Minibinder design against a bacterial octanoyltransferase

Target sequence: MKQAKYDSGNQGSSIRYCIQLPSIKYRTALELQHNLVDARTAHKMDANILLLLEHPRVFTLGRHGGRENLMVSEAFLKKSDISLIQVERGGDITYHGPGQLVGYPIIDLKTAGMDVHTYVSRLEDIMILTAMDCGVDAGRNSKNRGIWVGNDKMGSIGISIRHGITFHGFALNVNLSLEPFSWINPCGLADIGMTSIARETGHNISMDQVRQFIRRHMEDVFEIEIRDFEPETHGLDIVDRILKKFCPADSVGRKFYRTQPLNPEPVNHESTNRQSNP

Starting binder, 70 residues: MTNEELFELAEELMGEEIDEILEEYKKTGDLREALKRFYELASKYKDYGFNDKESLRKVLIDFIMAFRRR

Computed backbone of the complex, before any changes:
């Protein structure tokens, strides 16, 4: 009985909600993802969710990633108001900043019957189709996951899976400054460049348009119908509203939204990571 | 068989039918319908290696990209 009542997550591979977020600090978005994964794992909600957002400037180090691939000092980063955070996603060091569209699909792969390779391949297709809508012919490259224009990476994929539930996801370079990418050396990827839709086309593209392209292509590639989460225009409580809607019965002994980071230090977290496939 | 090999073989076997799918897609932007028609078309050629839906989706996206350049 209790299983049947709370296990309505039998949605298969469908994403039921797309949630459009403003620029959100990386740690806040990470805590949101962990709370959603925990709620999904505990069967307190049954929806697959796509978060779409941007971040203030931040470098992230993947599981077991080291600082040797950061070509500038941490003092320089602090002076430049750029964060450096150790996280549990797959891959090495990467960059997020304004003008990069970030997507975090929170999906139960087990109930979807979807393996990780299929999941990543679908994310690649979604970014390829989105780039095409913007006038850029991007594709796959055997050097690494993501989408590329020639030898220059335009879209990155780094995922983590906890109890069969995905988090982290993809980042598509739209309008952002590419200079911060020159301050890192991704492990094992010699002689590659970075590019963006704006660099390839010679002009900025509406981030709202790109968000809508991504949303539509998620529907088409995953063969689903997405409902929009009804956003309030009050920005300040959007994360609280998400937690309230999707994590309402989580209260026994746990805190949501206002929980501390998984690890007091921004680097080398003790969080339960699955070192996931790239 | 690689996606490049599938693309070339699909062009040889079903190129004209694929072009019809792509012309309609150009008018409508309806990827789901294009995929549906392509899966149905490809089902006639299972013995040639056209039996994996994920590979077929990648191949159709490549055809769409090439068609836009024309």
């Amino acid at each position: 009985m209790k299983q049947a009542k709370y296990d309505s997550g039998n949605q298969g591979s469908s994403i039921r909600y797309c949630i459009q977020l403003p620029s959100i600090k990386y740690r806040t978005a990470l805590e949101l993802q962990h709370n959603l994964v925990d709620a999904r794992t505990a069967h307190k909600m049954d929806a697959n969710i796509l978060l779409l957002l941007e971040h203030p400037r931040v470098f992230t180090l993947g599981r077991h990633g080291g600082r040797e691939n950061l070509m500038v000092s941490e003092a320089f980063l602090k002076k430049s108001d750029i964060s450096l955070i150790q996280v549990e996603r797959g891959g090495d060091i990467t960059y997020h900043g304004p003008g990069q569209l970030v997507g975090y699909p929170i999906i139960d792969l087990k109930t979807a019957g979807m393996d990780v390779h299929t999941y990543v391949s679908r994310l690649e297709d979604i970014m390829i189709l989105t780039a095409m809508d913007c006038g850029v012919d991007a594709g796959r490259n055997s050097k690494n996951r993501g989408i590329w224009v020639g030898n220059d990476k335009m879209g990155s994929i780094g995922i983590s899976i906890r109890h069969g539930i995905t988090f982290h996801g993809f980042a598509l370079n739209v309008n952002l400054s590419l200079e911060p990418f020159s301050w890192i050396n991704p492990c094992g990827l010699a002689d590659i460049g970075m590019t963006s839709i704006a660099r390839e086309t010679g002009h900025n593209i509406s981030m709202d348009q790109v968000r809508q392209f991504i949303r539509r292509h998620m529907e088409d590639v995953f063969e689903i119908e997405i409902r929009d989460f009804e956003p309030e225009t009050h920005g300040l409580d959007i994360v609280d509203r998400i937690l309230k809607k999707f994590c309402p019965a989580d209260s026994v002994g746990r805190k949501f939204y206002r929980t501390q980071p998984l690890n007091p230090e921004p680097v080398n977290h003790e969080s339960t990571n699955r070192q996931s496939n790239p | 068989m690689t996606n490049e090999e599938l693309f070339e073989l699909a062009e040889e076997l079903m190129g004209e039918e694929i072009d019809e799918i792509l012309e309609e897609y150009k008018k409508t932007g309806d990827l789901r319908e294009a995929l549906k028609r392509f899966y149905e078309l490809a089902s006639k050629y299972k013995d040639y290696g056209f039996n994996d839906k994920e590979s077929l989706r990648k191949v159709l996206i490549d055809f769409i990209m090439a068609f836009r350049r024309r």

The site combines a hydrophobic patch, around the target's Leu129 and Met132, with a charged rim that includes Arg122, Asp125, Asp137, Arg140, Asp220 and Glu223. The binder lays its third helix across this surface, while the start of its second helix meets the target near Asp220. All structures and binding effects described here are computed, not measured. The starting binder serves as the current lead at the outset.

The first step combines Tyr48→Lys and Met65→Arg, and the likely effect is that binding gets stronger. Binder position 48 lies in a loop and makes no lasting contact with the target in either form. Met65, on the third helix, rests against the target's Met132 and Asp137. Arginine keeps the Met132 contact, adds packing on Ile128, forms a salt bridge with Asp137 and hydrogen-bonds to the backbone of Ala138. Its long stem and charged tip suit this border between greasy and polar surface, though neither substitution is tested alone. Both are carried forward.

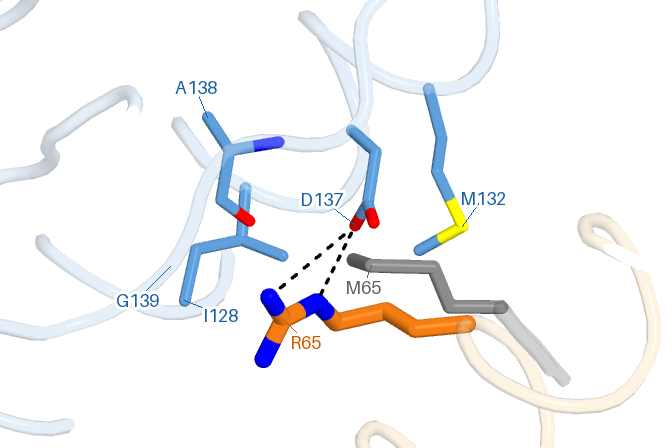
Met65→Arg beside the target's Ile128, Met132, Asp137 and Ala138, with the old side chain in gray, the new one in orange and target residues in blue. These views use one predicted model apiece and draw its polar contacts as dashes; only those that persist from model to model count as bonds in the text.

Once Lys58→Glu is introduced, the design is predicted to bind more tightly. The lysine, on the third helix, sets a positive side chain against the target's Arg140. Glutamate keeps the packing, adds a salt bridge to that arginine and hydrogen-bonds to Ser121. The binder's Arg57 also gains a hydrogen bond to Ser121, though it comes close to the like-charged Arg140. Matching the target's charge probably accounts for the gain, and this variant becomes the current lead.

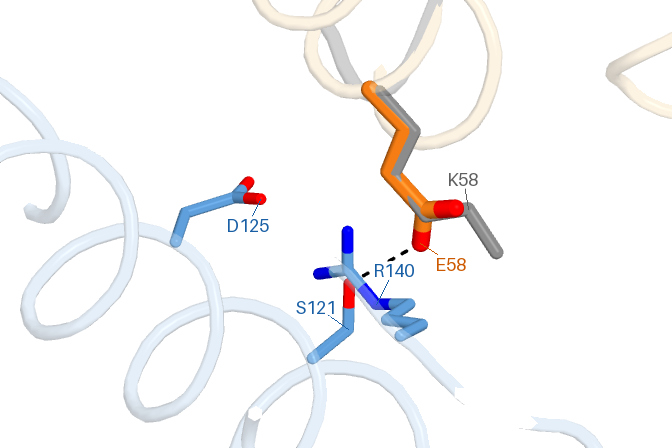
Lys58→Glu with the target's Ser121, Asp125 and Arg140.

With Glu11→Lys, modelled engagement of the target intensifies. Neither side chain, on the first helix, makes a steady contact with the target, so the interface offers no direct explanation. An effect on overall charge or on the binder's own fold is possible. The substitution is kept.

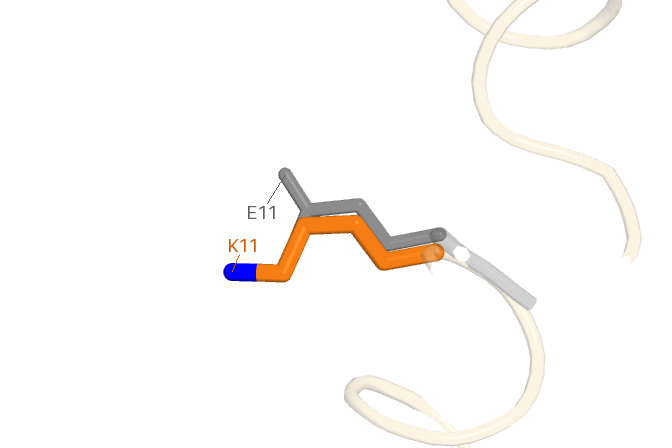
Glu11→Lys, with no target residue near enough to draw.

Leu35→Met presumably leaves the binder on par with the current lead. The leucine, on the second helix, has no regular partner on the target, and methionine only grazes Asp220 and Glu223. A nonpolar side chain likely has little to offer these acids. Leu35 stays.

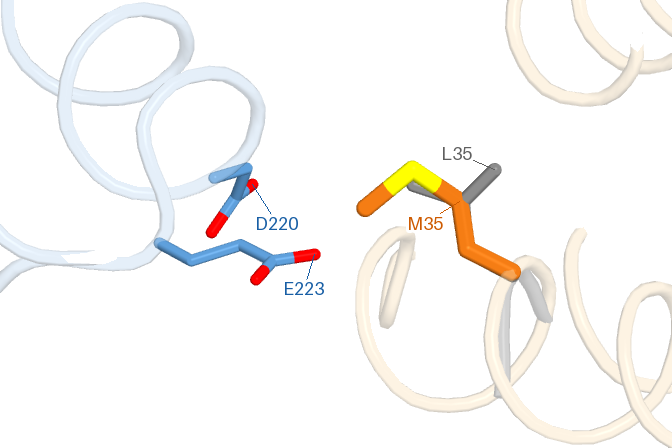
Leu35→Met near the target's Asp220 and Glu223.

With Arg65→Asp in place, the binder is predicted to underperform the current lead by a wide margin. No reliable bound arrangement emerges, so the new contacts are unknown. Aspartate is presumably too short to cover the target's Ile128 and Met132 as arginine does, and it would bring a negative charge toward Asp137. Arg65 is retained.

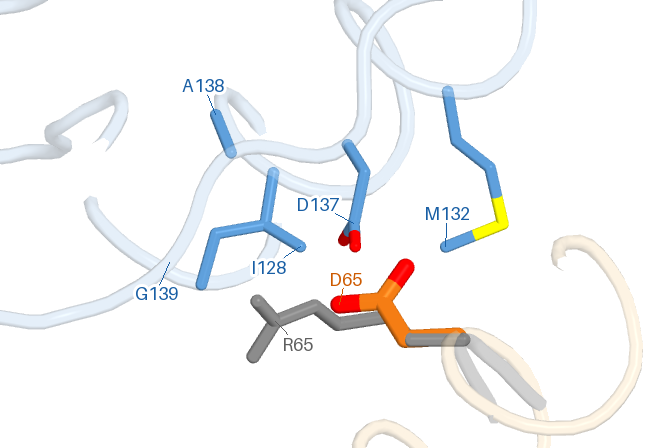
Arg65→Asp, overlaid on the earlier design's pose, with the target's Ile128, Met132, Asp137 and Ala138.

The expected effect of Ile64→Leu is stronger binding. Both side chains pack from the third helix onto the target's Met132, and the variant gains a separate hydrogen bond between the binder's Gly29 backbone and the target's Arg216. Leucine branches farther from the backbone and favors helices more than isoleucine does, which may help the binder settle onto the patch. Leu64 joins the current lead.

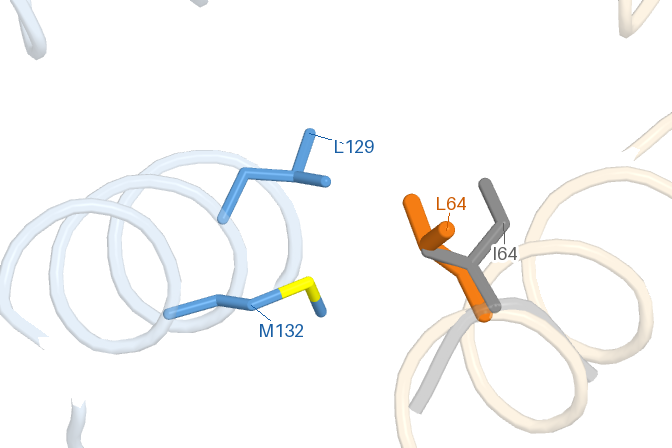
Ile64→Leu beside the target's Leu129 and Met132.

Once Asn3→Arg is introduced, computed binding is neither tighter nor weaker. The asparagine, early in the first helix, has no stable contact, whereas arginine reaches the target's Arg140 and pairs packing with like-charge proximity. The binder's Leu31 picks up Leu129, but Gly29 loses its bond to Arg216. These changes may simply cancel, and the substitution is not adopted.

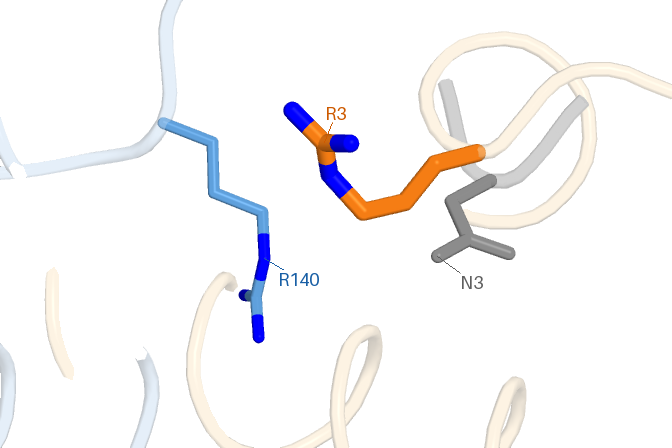
Asn3→Arg with the target's Arg140.

Predicted engagement by the Arg32→Lys variant wanes sharply. From the second helix, Arg32 hydrogen-bonds to the backbone of the target's Glu219 and Ile224, forms a salt bridge with Asp220, and packs along Asp220, Glu223 and Ile224. Lysine keeps the Ile224 hydrogen bond and lies against Glu219 and Asp220, but loses the salt bridge and the bond to Glu219. Positive charge alone appears insufficient: arginine's broad guanidinium group can serve several acceptors at once. The current lead is unchanged.

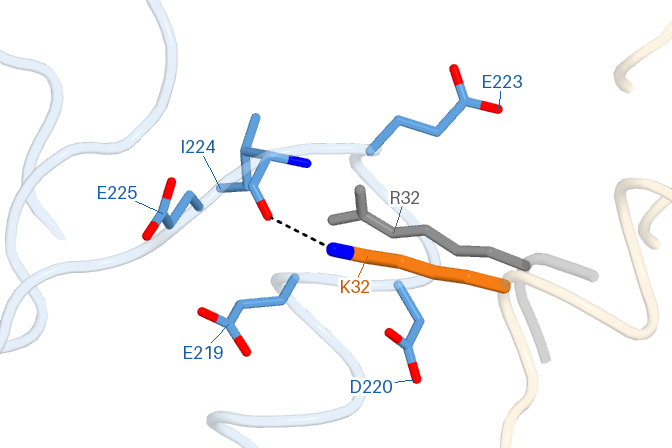
Arg32→Lys among the target's Glu219, Asp220, Glu223 and Ile224.

In terms of binding, Arg32→Ala presumably makes the design inferior to the current lead. Alanine gives up the arginine's whole network and touches only the target's Lys5. On the third helix, Arg57 and Glu58 lose their hydrogen bonds to Ser121, and Glu58 comes near the like-charged Asp125, suggesting that the binder shifts. The contacts do not explain why alanine costs less than lysine. Arg32 remains.

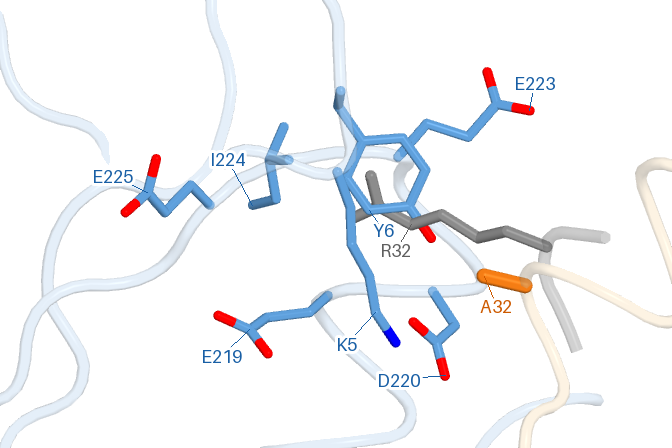
Arg32→Ala with the target's Lys5, Glu219, Asp220 and Ile224.

With Asp30→Asn and Phe67→Met in place, the binder is expected to roughly match the current lead. Position 30 is in a loop and position 67 is on the third helix. Neither holds a contact with the target before or after, which fits the neutral result. Neither substitution is carried forward.

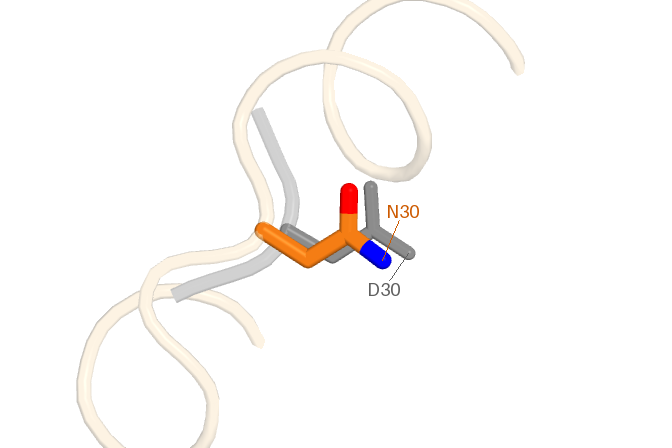
Asp30→Asn, with no target residue within drawing range.

The likely effect of Arg32→Gln together with Glu54→Asn is that binding gets weaker. Glutamine packs against the target's Tyr6, Asp220 and Glu223 and hydrogen-bonds to the Asp220 backbone, but lacks arginine's salt bridge and its bonds to Glu219 and Ile224. On the third helix, Asn54 trades the glutamate's Thr118 packing and Arg122 salt bridge for a hydrogen bond to Ser121. Each substitution removes a charge pair, so the loss cannot be assigned to either alone. Both are dropped.

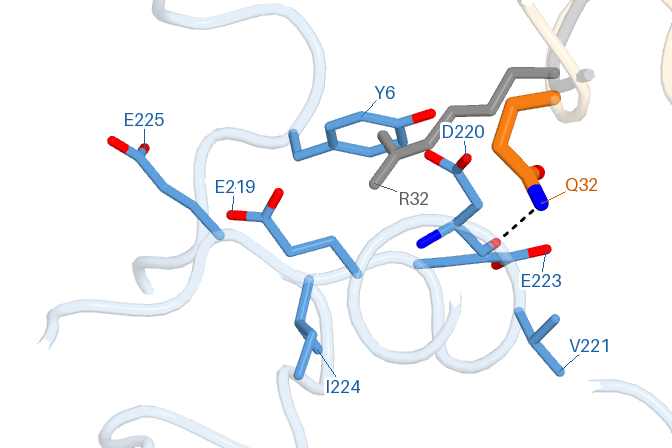
Arg32→Gln with the target's Tyr6, Glu219, Asp220, Glu223 and Ile224.

Once Leu31→Arg is introduced, the design becomes a much weaker binder in the prediction. Leu31, on the second helix, rests on the target's Asp220. Arginine looks well connected, with packing on Leu129, a hydrogen bond to His217 and a salt bridge to Asp220. However, the binder's Arg57 lets go of Ser121 and Asp125 and pairs with Glu223 instead. The longer, charged side chain may disturb how the binder seats, costing more than its own contacts return. Leucine is kept.

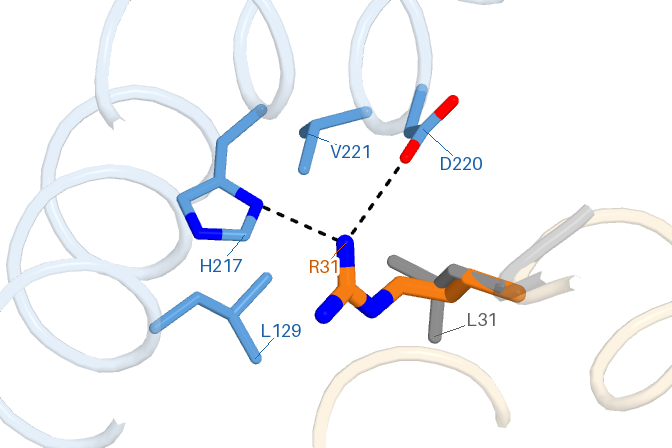
Leu31→Arg beside the target's Leu129, His217 and Asp220.

With Ile61→Asp, modelled engagement falls steeply. The isoleucine, in the middle of the third helix, lies over the target's Asp125 and Leu129, while the variant yields no dependable placement. Aspartate would remove nonpolar packing and bury a negative charge next to Asp125, either of which could explain the result. Ile61 stays.

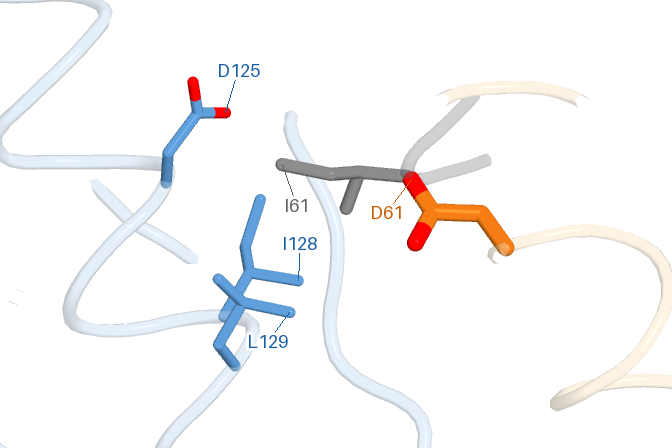
Ile61→Asp with the target's Asp125, Ile128 and Leu129.

Arg57→Trp presumably makes the binder far inferior to the current lead. From the third helix, Arg57 forms a salt bridge with the target's Asp125 and a hydrogen bond to Ser121, despite the like-charged Arg122 nearby. The tryptophan variant cannot be placed with confidence. A bulky neutral ring cannot supply the salt bridge and may not fit this polar spot. The substitution is set aside.

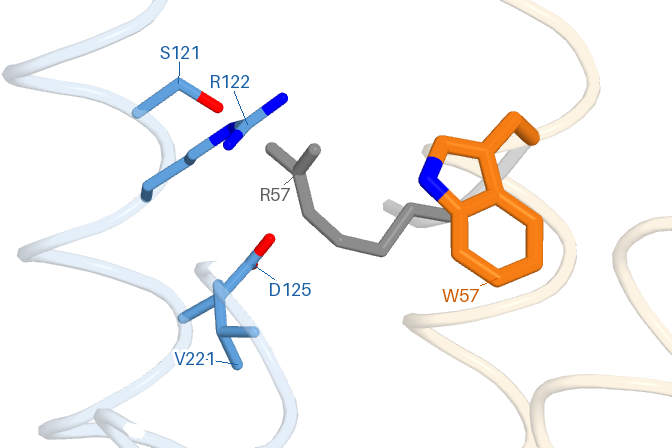
Arg57→Trp, overlaid on the earlier design's pose, with the target's Ser121, Arg122, Asp125 and Val221.

With Arg57→Lys in place, the binder is predicted to fall far short of the current lead. Lysine remains near the target's Arg122 but loses both Asp125 and Ser121, bonding instead to the Val221 backbone, while the binder's Leu31 gains packing on Leu129. Taken with the tryptophan result, this suggests that the position depends on arginine's reach and hydrogen-bonding geometry as well as its charge. Arg57 is retained.

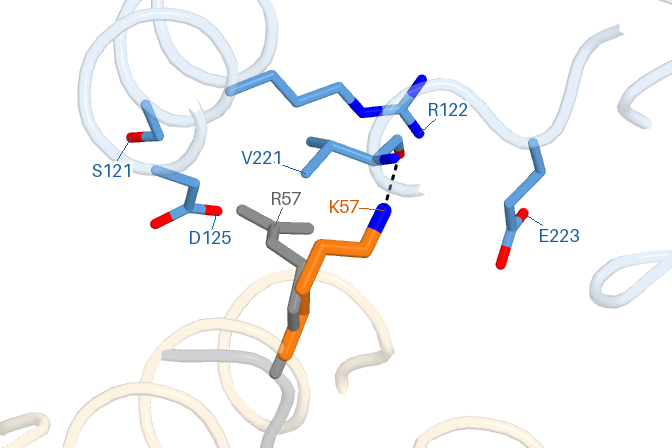
Arg57→Lys among the target's Ser121, Arg122, Asp125 and Val221.

The likely effect of Leu64→Phe is that binding gets much weaker. Leucine sits against the target's Met132, and with phenylalanine no convincing complex is modelled. Since isoleucine and leucine both fit, the larger, rigid ring is probably too much for the space. Leu64 stays.

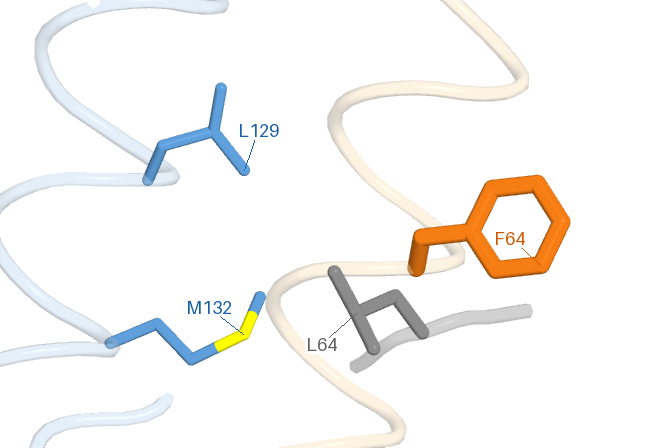
Leu64→Phe, overlaid on the earlier design's pose, beside the target's Leu129 and Met132.

The best design overall carries Glu11→Lys, Tyr48→Lys, Lys58→Glu, Ile64→Leu and Met65→Arg. It is predicted to bind far better than the starting binder, with a confidently modelled interface.

Final sequence: MTNEELFELAKELMGEEIDEILEEYKKTGDLREALKRFYELASKYKDKGFNDKESLREVLIDFLRAFRRR

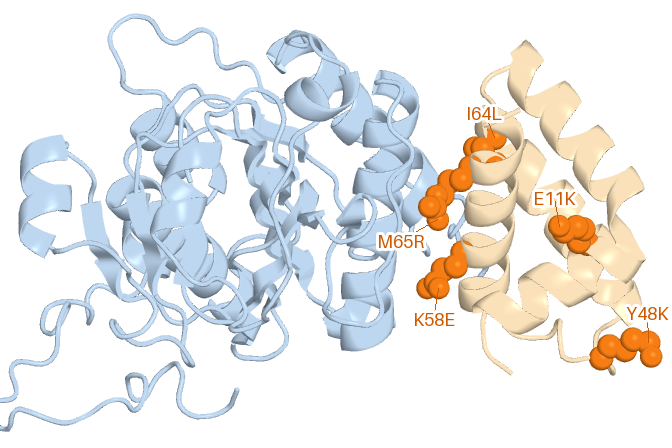
The whole final complex, with the target in pale blue, the binder in pale orange and side chains that differ from the start as orange spheres.

For this target, the predictions favor an aliphatic center surrounded by well-matched charges. Binder positions 61 and 64 cover the target's Leu129 and Met132, with isoleucine and leucine respectively the best residues tried, and position 31 prefers leucine to arginine. Arginine is favored at 32 for Asp220 and the neighboring backbone, at 57 for Asp125 and Ser121, and at 65 for Asp137 and the edge of the hydrophobic patch. Glutamate at 58 complements Arg140. The binder's Lys53, Glu54 and Arg69 add salt bridges and Arg68 grips Met132, though none is tested alone. Lysine at 11 helps for reasons the contacts do not reveal.

The predictions argue against aspartate at 61 or 65, bulky aromatic rings at 57 or 64, and lysine as a stand-in for arginine at 32 or 57. They also suggest caution toward a new contact that comes at the expense of an established one.